Client: The target is an ABM domain-containing protein from Actinomycetes.

Target sequence: MSEVIVVATISPKPGEEQAVRDAVLKAIPQVHDEPGCGKYALHEATGDSTDLVMIERWESTEALATHGSAPALTELGKAIGGLLAGPLDVRTFTAVPAGQDDKGAI

Starting nanobody, numbered sequentially along its chain: EVQLVESGGGLVQPGGSLTLSCAASGFAFSEYLMAWYRQAPGKKRELVAFINPDGIKIYMDSVKGRFTISRDNAKNSVYLQMNSLRAEDTAVYYCAALKEGSTEFSWGQGTLVTVSS

Backbone model:
Amino acid sequence: MSEVIVVATISPKPGEEQAVRDAVLKAIPQVHDEPGCGKYALHEATGDSTDLVMIERWESTEALATHGSAPALTELGKAIGGLLAGPLDVRTFTAVPAGQDDKGAI
Amino acid sequence: EVQLVESGGGLVQPGGSLTLSCAASGFAFSEYLMAWYRQAPGKKRELVAFINPDGIKIYMDSVKGRFTISRDNAKNSVYLQMNSLRAEDTAVYYCAALKEGSTEFSWGQGTLVTVSS
């Protein structure tokens, strides 16, 4: 089973931006310890948007599903429940590695 | 003992719709992540979607926008609404369950979905 790339967009309600950002930051070290986590990296939108984007690499879809049931995500969901403008937007991809190893894949 | 029984598979034309159901018993259903996987001939079983106990849903990109996973904890059931079906959706679809903190899935026996003219 090949690695899966995840791009998750997190959109806080107006006024909840810091609380959401802080909760997500708190979850990161725990997620990094989860089996099969290759990347879990938080990004902020440029410009006026307050969206956050998590870019992730999981060794397999099974690792991703295990993450979906892991304590870090459960705790994060409780912390930000009701603070989001809408549901998470989660997209998945398979890498197409090309060129230099350190530049052509994440 | 965890028991998962899928139903709702069948033959459908491209562009059509189908609802799969999975009845679960033998465990505290509301505490488990529930998932749908599928296996097409000659391919490895692949994740389609999951829904965790808190209601977080993840879809593989190939089905996002066309498929909807849902759960009914009162009926110990998980569902997959499949719309805009394509030939590449043809597969045996499996219900799966994963306890929090576990890496080991429990599996149903599967239900066949065939998308063909």
């Amino acid at each position: 089973m090949s690695e899966v790339i995840v791009v998750a967009t997190i959109s806080p309600k107006p006024g909840e931006e810091q609380a959401v950002r802080d909760a997500v930051l708190k979850a990161i070290p725990q997620v990094h310890d989860e089996p099969g986590c290759g990347k879990y990296a938080l990004h902020e939108a440029t410009g006026d948007s307050t969206d956050l984007v998590m870019i992730e690499r999981w060794e397999s879809t099974e690792a991703l599903a295990t993450h979906g049931s892991a304590p870090a995500l459960t705790e994060l969901g409780k912390a930000i429940g009701g603070l989001l403008a809408g549901p998470l937007d989660v997209r998945t991809f398979t890498a197409v590695p090309a060129g230099q190893d350190d530049k052509g894949a994440i | 003992e965890v028991q998962l029984v899928e139903s709702g598979g069948g033959l459908v034309q491209p562009g059509g719709s189908l609802t799969l159901s999975c009845a679960a018993s033998g465990f505290a259903f509301s505490e488990y992540l529930m998932a749908w996987y599928r296996q097409a001939p000659g391919k490895k079983r692949e994740l389609v979607a999951f829904i965790n106990p808190d209601g977080i849903k993840i879809y593989m990109d190939s089905v996002k926008g066309r498929f909807t996973i849902s759960r009914d904890n009162a009926k110990n059931s998980v569902y997959l609404q499949m719309n805009s079906l394509r030939a590449e959706d043809t597969a045996v679809y499996y219900c799966a369950a994963l306890k929090e903190g576990s890496t080991e899935f429990s599996w149903g026996q599967g239900t066949l979905v065939t998308v063909s003219s």

Consultant: All the structures and binding effects here come from computation, not from measurement.

Client: What does I56L do in the binder's CDR2?

Consultant: It is predicted to be beneficial, and this mutant becomes the incumbent. Both side chains rest on target L73, so that contact doesn't explain the gain. Elsewhere, binder Y37 gains a hydrogen bond to target E62, and binder D61 adds contacts with target R91 and the T92 backbone, while binder I58 leaves target L64.

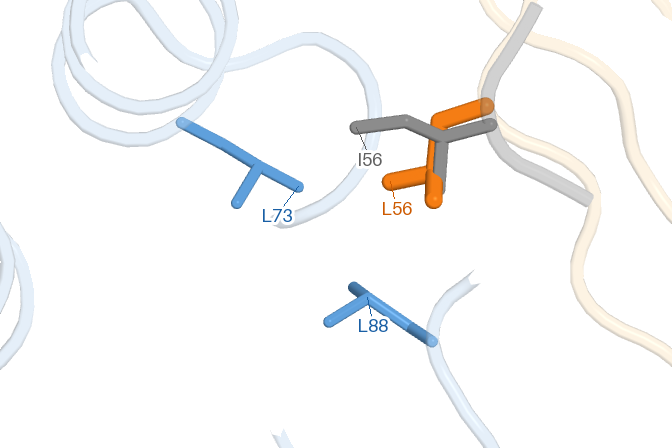
I56L beside target L73 and L88, with the old side chain gray, the new one orange and target residues blue. The close-ups each come from a single predicted structure, whose polar contacts are dashed; only those that persist from model to model count as bonds in the text.

Client: And L98W, in CDR3?

Consultant: This mutant is expected to be a far weaker binder. Leucine lies against target A65 and T66, whereas with tryptophan no reliable bound arrangement emerges. The double ring may be too bulky for this helix surface. L98 stays.

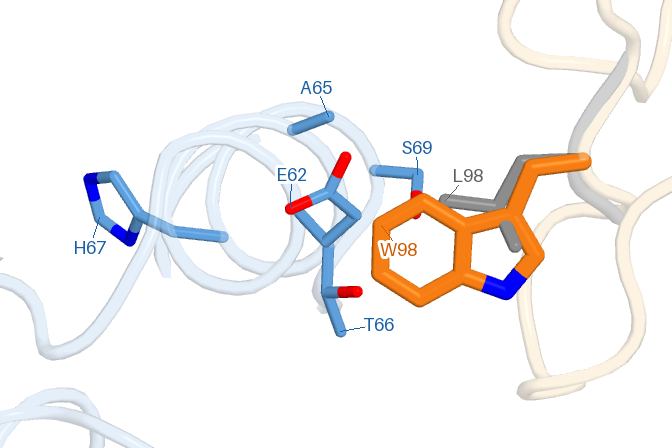
L98W overlaid on the incumbent's pose, near target A65, T66 and S69.

Client: What about P53Q/S102D, in CDR2 and CDR3?

Consultant: The pair is predicted to be beneficial, and both mutations carry forward. Proline has no consistent target contact, but glutamine meets target S69 and hydrogen-bonds to its backbone. Binder residue 102 only grazes target T66 either way. The new bond is a plausible cause, though this mutant cannot separate the two changes.

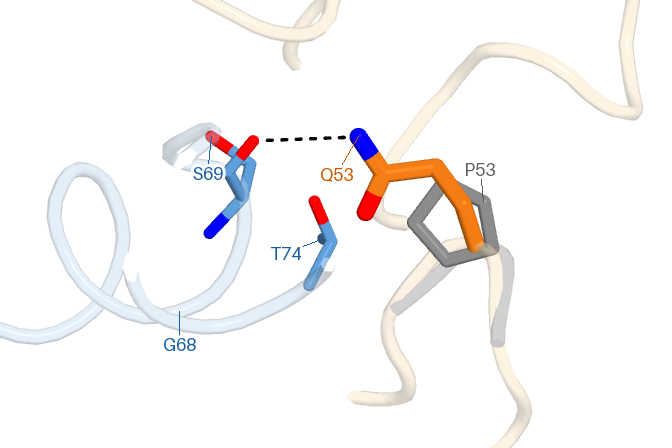
P53Q with target G68, S69 and T74.

Client: How does Q53K/Y59H fare in CDR2?

Consultant: It is predicted to be neutral, so the incumbent stands. Lysine gives up glutamine's contacts with target S69 and just brushes T74, while histidine, like tyrosine, hardly reaches target T92. Binder D61 gains contact with T92, which might offset the loss.

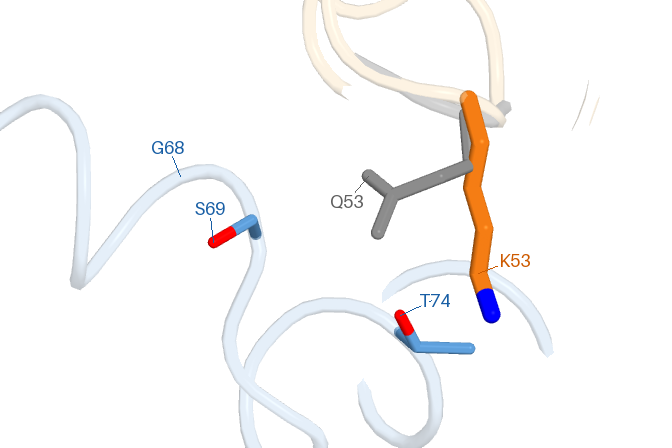
Q53K near target G68, S69 and T74.

Client: What happens with N52H, also in CDR2?

Consultant: That is predicted to be strongly deleterious and is dropped. Asparagine hydrogen-bonds to the backbone of target G68, and the histidine mutant cannot be placed on the target with confidence. A small amide probably fits against that backbone in a way a ring cannot.

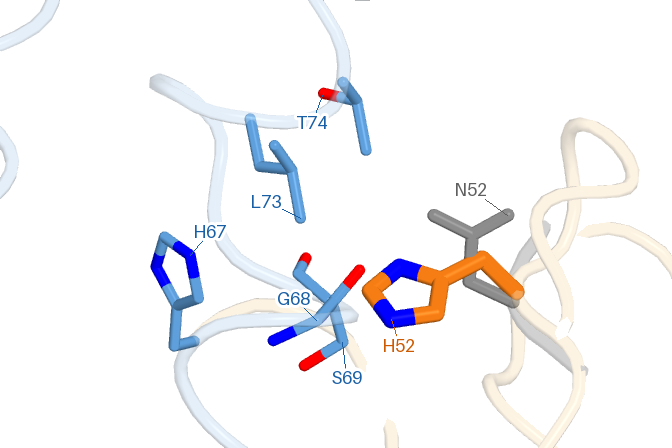
N52H overlaid on the incumbent's pose, near target G68, S69 and L73.

Client: And L33S/G101H, in CDR1 and CDR3?

Consultant: A much weaker binder is expected, so neither is kept. Binder L33 covers target A65, G68 and S69, while serine scarcely reaches S69. Histidine picks up target P71, but binder F50 loses target L64, and binder Q53 loses target S69. Removing leucine may loosen the whole patch, although replacing a flexible glycine could also contribute.

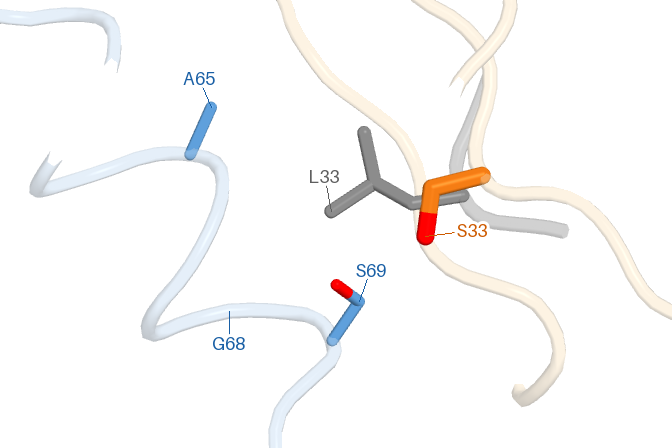
L33S facing target A65, G68 and S69.

Client: What does F50Y do in CDR2?

Consultant: It is predicted to be deleterious, and phenylalanine stays. Both rings sit on target L64, A65 and G68, so the contacts show no cause. One inference is that tyrosine's hydroxyl is costly to bury against this largely nonpolar patch.

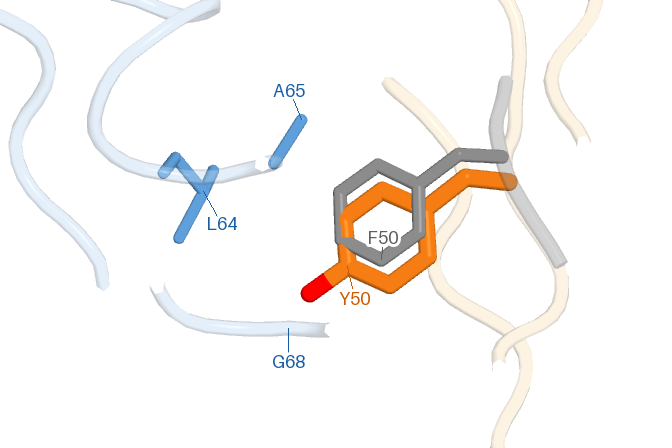
F50Y against target L64, A65 and G68.

Client: How about D54V, in the same loop?

Consultant: This mutant is expected to be a stronger binder and becomes the incumbent. Aspartate only skims target T74 and K78, whereas valine settles against both, plausibly suiting threonine's methyl group and lysine's hydrocarbon stem. Binder Q53 also gains target T74, and binder L98 gains target S69.

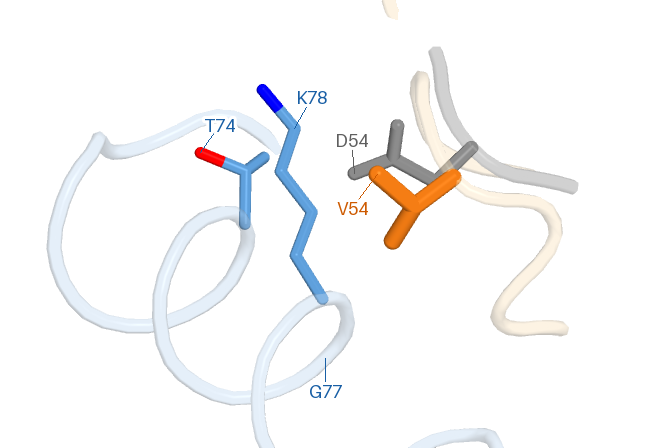
D54V with target T74, G77 and K78.

Client: What if D102S restores the starting serine?

Consultant: The reversal is predicted to be neutral, and D102 remains. Either residue makes only glancing contact with target T66 and S69. This suggests that P53Q supplies most of the benefit of P53Q/S102D.

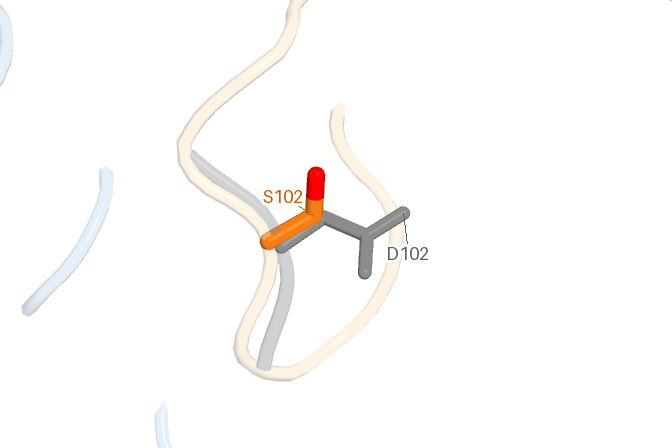
D102S, with no target residue close enough to be drawn.

Client: And L56I/E100I, in CDR2 and CDR3?

Consultant: Together they are predicted to be neutral, so neither is adopted. Binder residue 56 keeps target L73 and L88, while residue 100 trades target P71 for T74. The binder backbone at 98, 99 and 100 gains hydrogen bonds to target S69, but binder Q53 loses its packing there and shifts its bond off the S69 backbone. Extra hydrogen bonds need not bring a net gain.

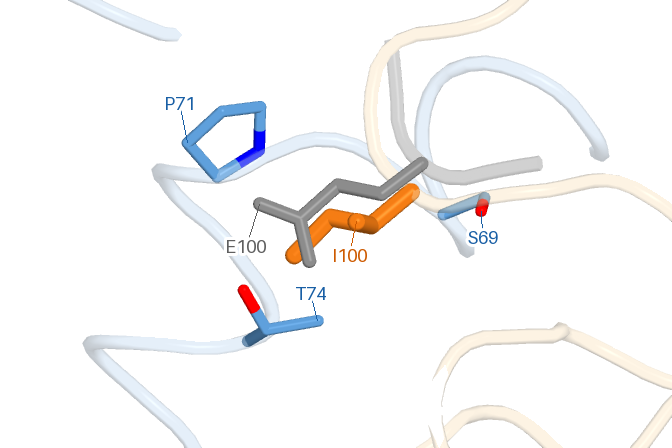
E100I near target S69, P71 and T74.

Client: What about E100V/D102S, both in CDR3?

Consultant: That combination is predicted to be deleterious, and the incumbent holds. Valine lacks glutamate's contact with target P71, binder Q53 and V54 both lose target T74, and V54 also loses target K78. Since D102S alone is neutral, suspicion falls on E100V, perhaps through an effect on the neighboring CDR2.

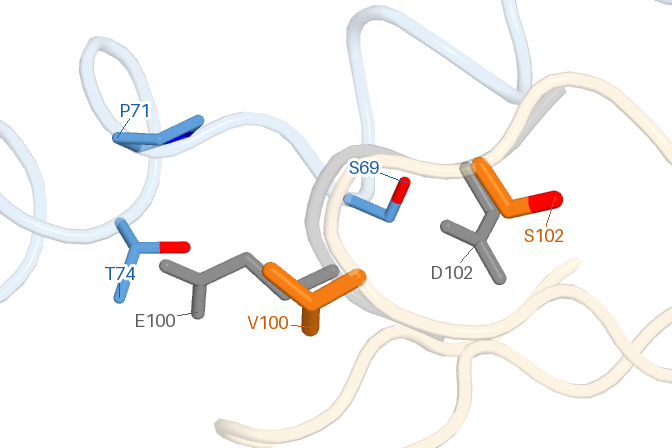
E100V/D102S with target S69, P71 and T74.

Client: How does F50Y behave now that the binder carries V54?

Consultant: Again a weaker binder is expected, and F50 stays. The ring's partners remain target L64, A65 and G68. The same result in two backgrounds supports the idea that the hydroxyl is unwelcome.

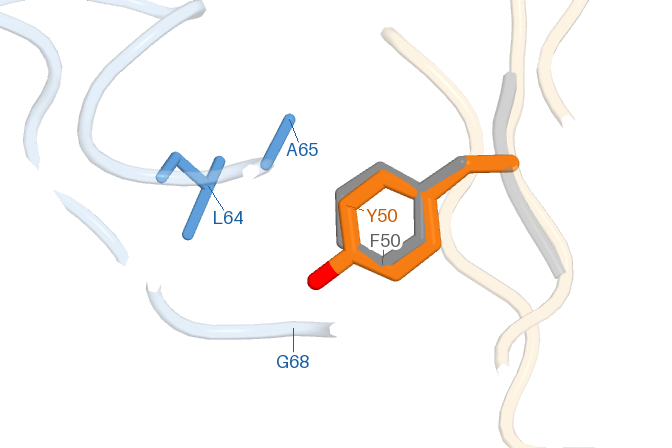
F50Y beside target L64, A65 and G68.

Client: What does Q53Y do?

Consultant: It is predicted to be strongly deleterious, so glutamine is retained. Tyrosine hydrogen-bonds to target T74 but abandons S69, while binder V54 loses T74 and binder K64 loses target R91. Lysine at 53 also gives up S69, in a neutral pair, so the ring's bulk is a likelier cause than the missing bond alone.

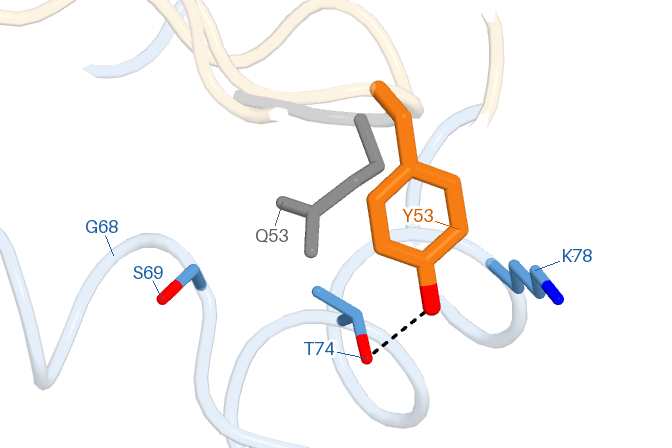
Q53Y among target G68, S69, T74 and K78.

Client: And F50V/V54L?

Consultant: This mutant is expected to bind far more weakly and is set aside. Valine at 50 only brushes target A65, where phenylalanine spans L64, A65 and G68. Leucine at 54 adds target G77 to T74 and K78, but binder Q53 loses its bond to target S69. Loss of the ring looks like the main cost, though neither mutation appears alone.

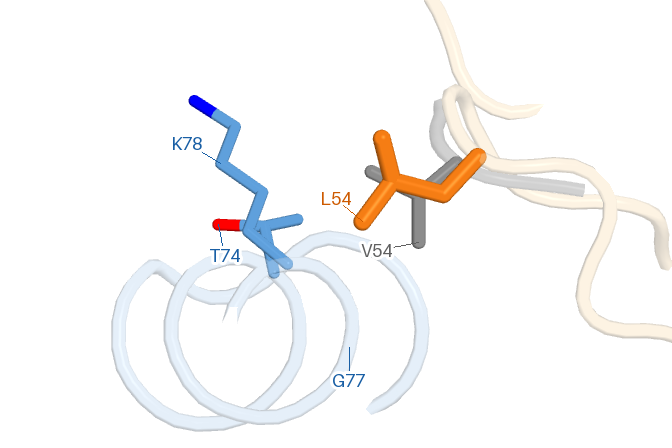
V54L alongside target T74, G77 and K78.

Client: How does L56Y/L98D fare?

Consultant: It is predicted to be highly deleterious, leaving the incumbent in place. Tyrosine keeps target L73 and L88 and adds V90, while aspartate retains little of leucine's contact with target S69. Binder D61 also loses its backbone hydrogen bond to target T92. Crowding at 56, a poorly paired charge at 98, or both could be responsible.

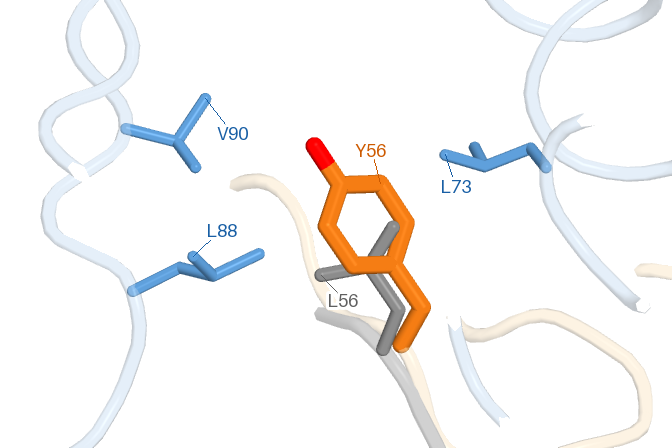
L56Y with target L73, L88 and V90.

Client: What about L56I/Y59L, both in CDR2?

Consultant: A stronger binder is expected, and this becomes the incumbent. Isoleucine keeps target L73 but loses L88, and leucine at 59, like tyrosine, is barely within reach of target T92. These contacts don't account for the gain, and neither mutation can take the credit alone.

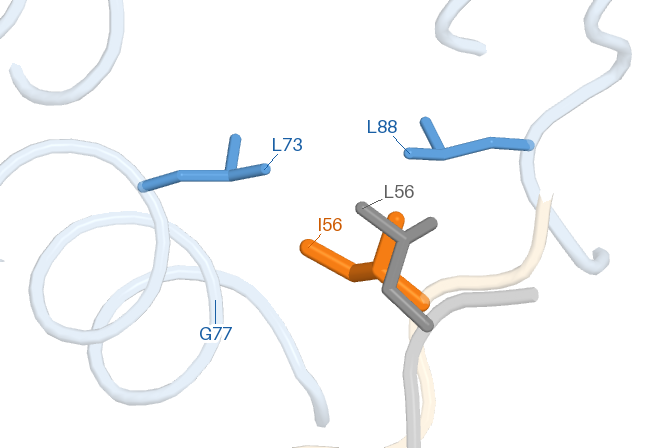
L56I near target L73, G77 and L88.

Client: And E100T, in CDR3?

Consultant: That one is predicted to be neutral, so E100 stays. Threonine preserves the contact with target P71, adds A70 and hydrogen-bonds to the S69 backbone. The new bond may merely replace one that water would otherwise supply.

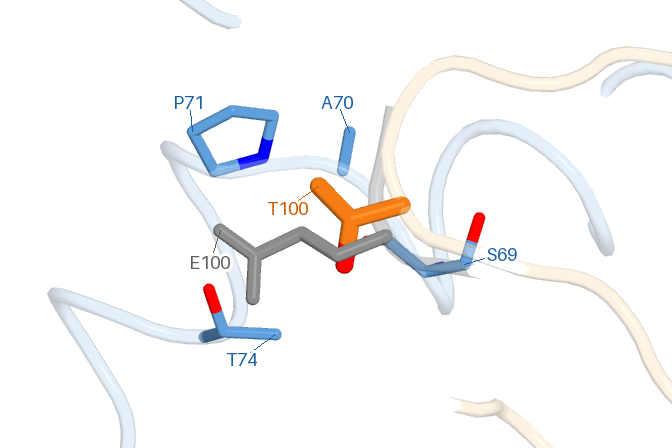
E100T with target S69, A70, P71 and T74.

Client: What happens with V54D/L59N?

Consultant: The pair is predicted to be strongly deleterious and is not kept. Aspartate holds target T74 but lacks valine's contacts with G77 and K78, and binder Q53 loses T74. That agrees with the earlier preference for valine. Asparagine at 59 remains marginal to target T92, but may share the blame.

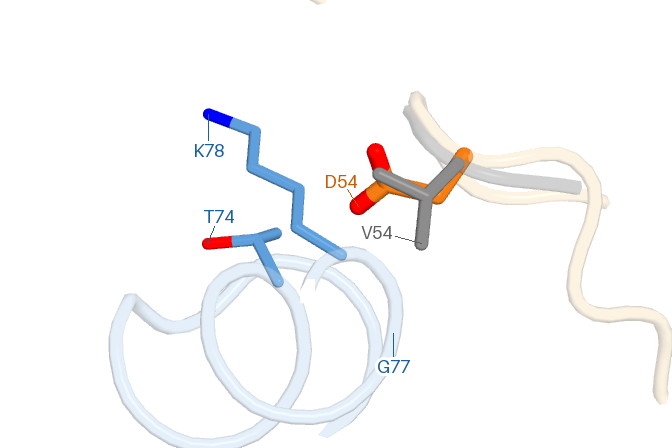
V54D facing target T74, G77 and K78.

Client: How about I56L/L98I?

Consultant: This mutant is expected to be a weaker binder, so the incumbent stands. Leucine at 56 regains target L88, but isoleucine at 98 only grazes target T66 and S69, where leucine rests against S69. Binder V54 also loses target G77. Because I56L alone is beneficial in the starting design, L98I is the likelier liability, perhaps because it branches closer to the backbone.

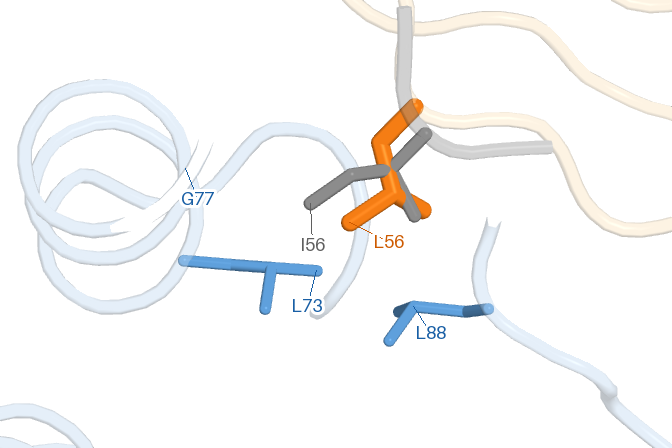
I56L beside target L73, G77 and L88.

Client: Which design comes out best overall?

Consultant: The incumbent established by L56I/Y59L, which is expected to be a far stronger binder than the start. It differs from the start by P53Q/D54V/Y59L/S102D, with position 56 back at isoleucine.

Its sequence: EVQLVESGGGLVQPGGSLTLSCAASGFAFSEYLMAWYRQAPGKKRELVAFINQVGIKILMDSVKGRFTISRDNAKNSVYLQMNSLRAEDTAVYYCAALKEGDTEFSWGQGTLVTVSS

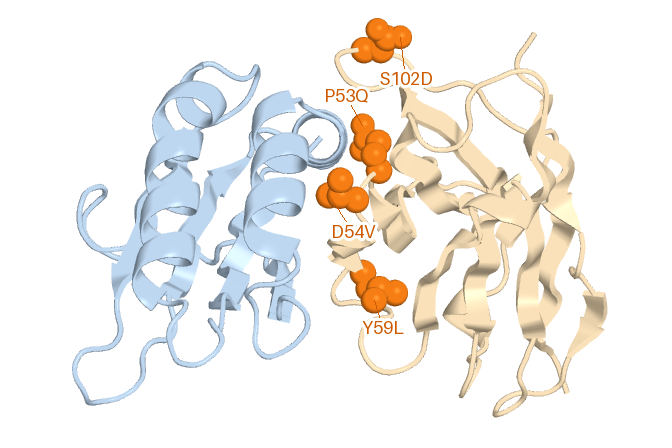
The whole final complex, with the target pale blue, the binder pale orange and side chains that differ from the start as orange spheres.

Client: So what does this target want from a binder?

Consultant: The predictions favor closely fitted nonpolar side chains along its helical surface. Binder F50 covers target L64, A65 and G68, with binder L33 on target G68 and S69, and binder L98 on S69. Valine at binder 54 suits target T74, G77 and K78, while isoleucine or leucine at 56 serves target L73.

Among polar contacts, they favor the small amide of binder N52 at the target G68 backbone. Glutamine at 53 bonds to the target S69 backbone, although lysine appears tolerated. In the framework, binder D61 and K64 form modelled salt bridges with target R91 and D89 respectively, but no mutant tests them. Binder 102 accepts serine or aspartate, and 100 accepts some replacements, though apparently not valine. Leucine at 59 belongs to the best design without a clear contact role.

The predictions disfavor rings at binder 52, 53 and 98, a hydroxyl on the ring at 50, and aspartate at 54. Paired mutations also caution, less directly, against shrinking 33 or 50 and against aspartate or isoleucine at 98. Overall, they favor preserving the fit around target G68, S69 and T74 over simply adding contacts.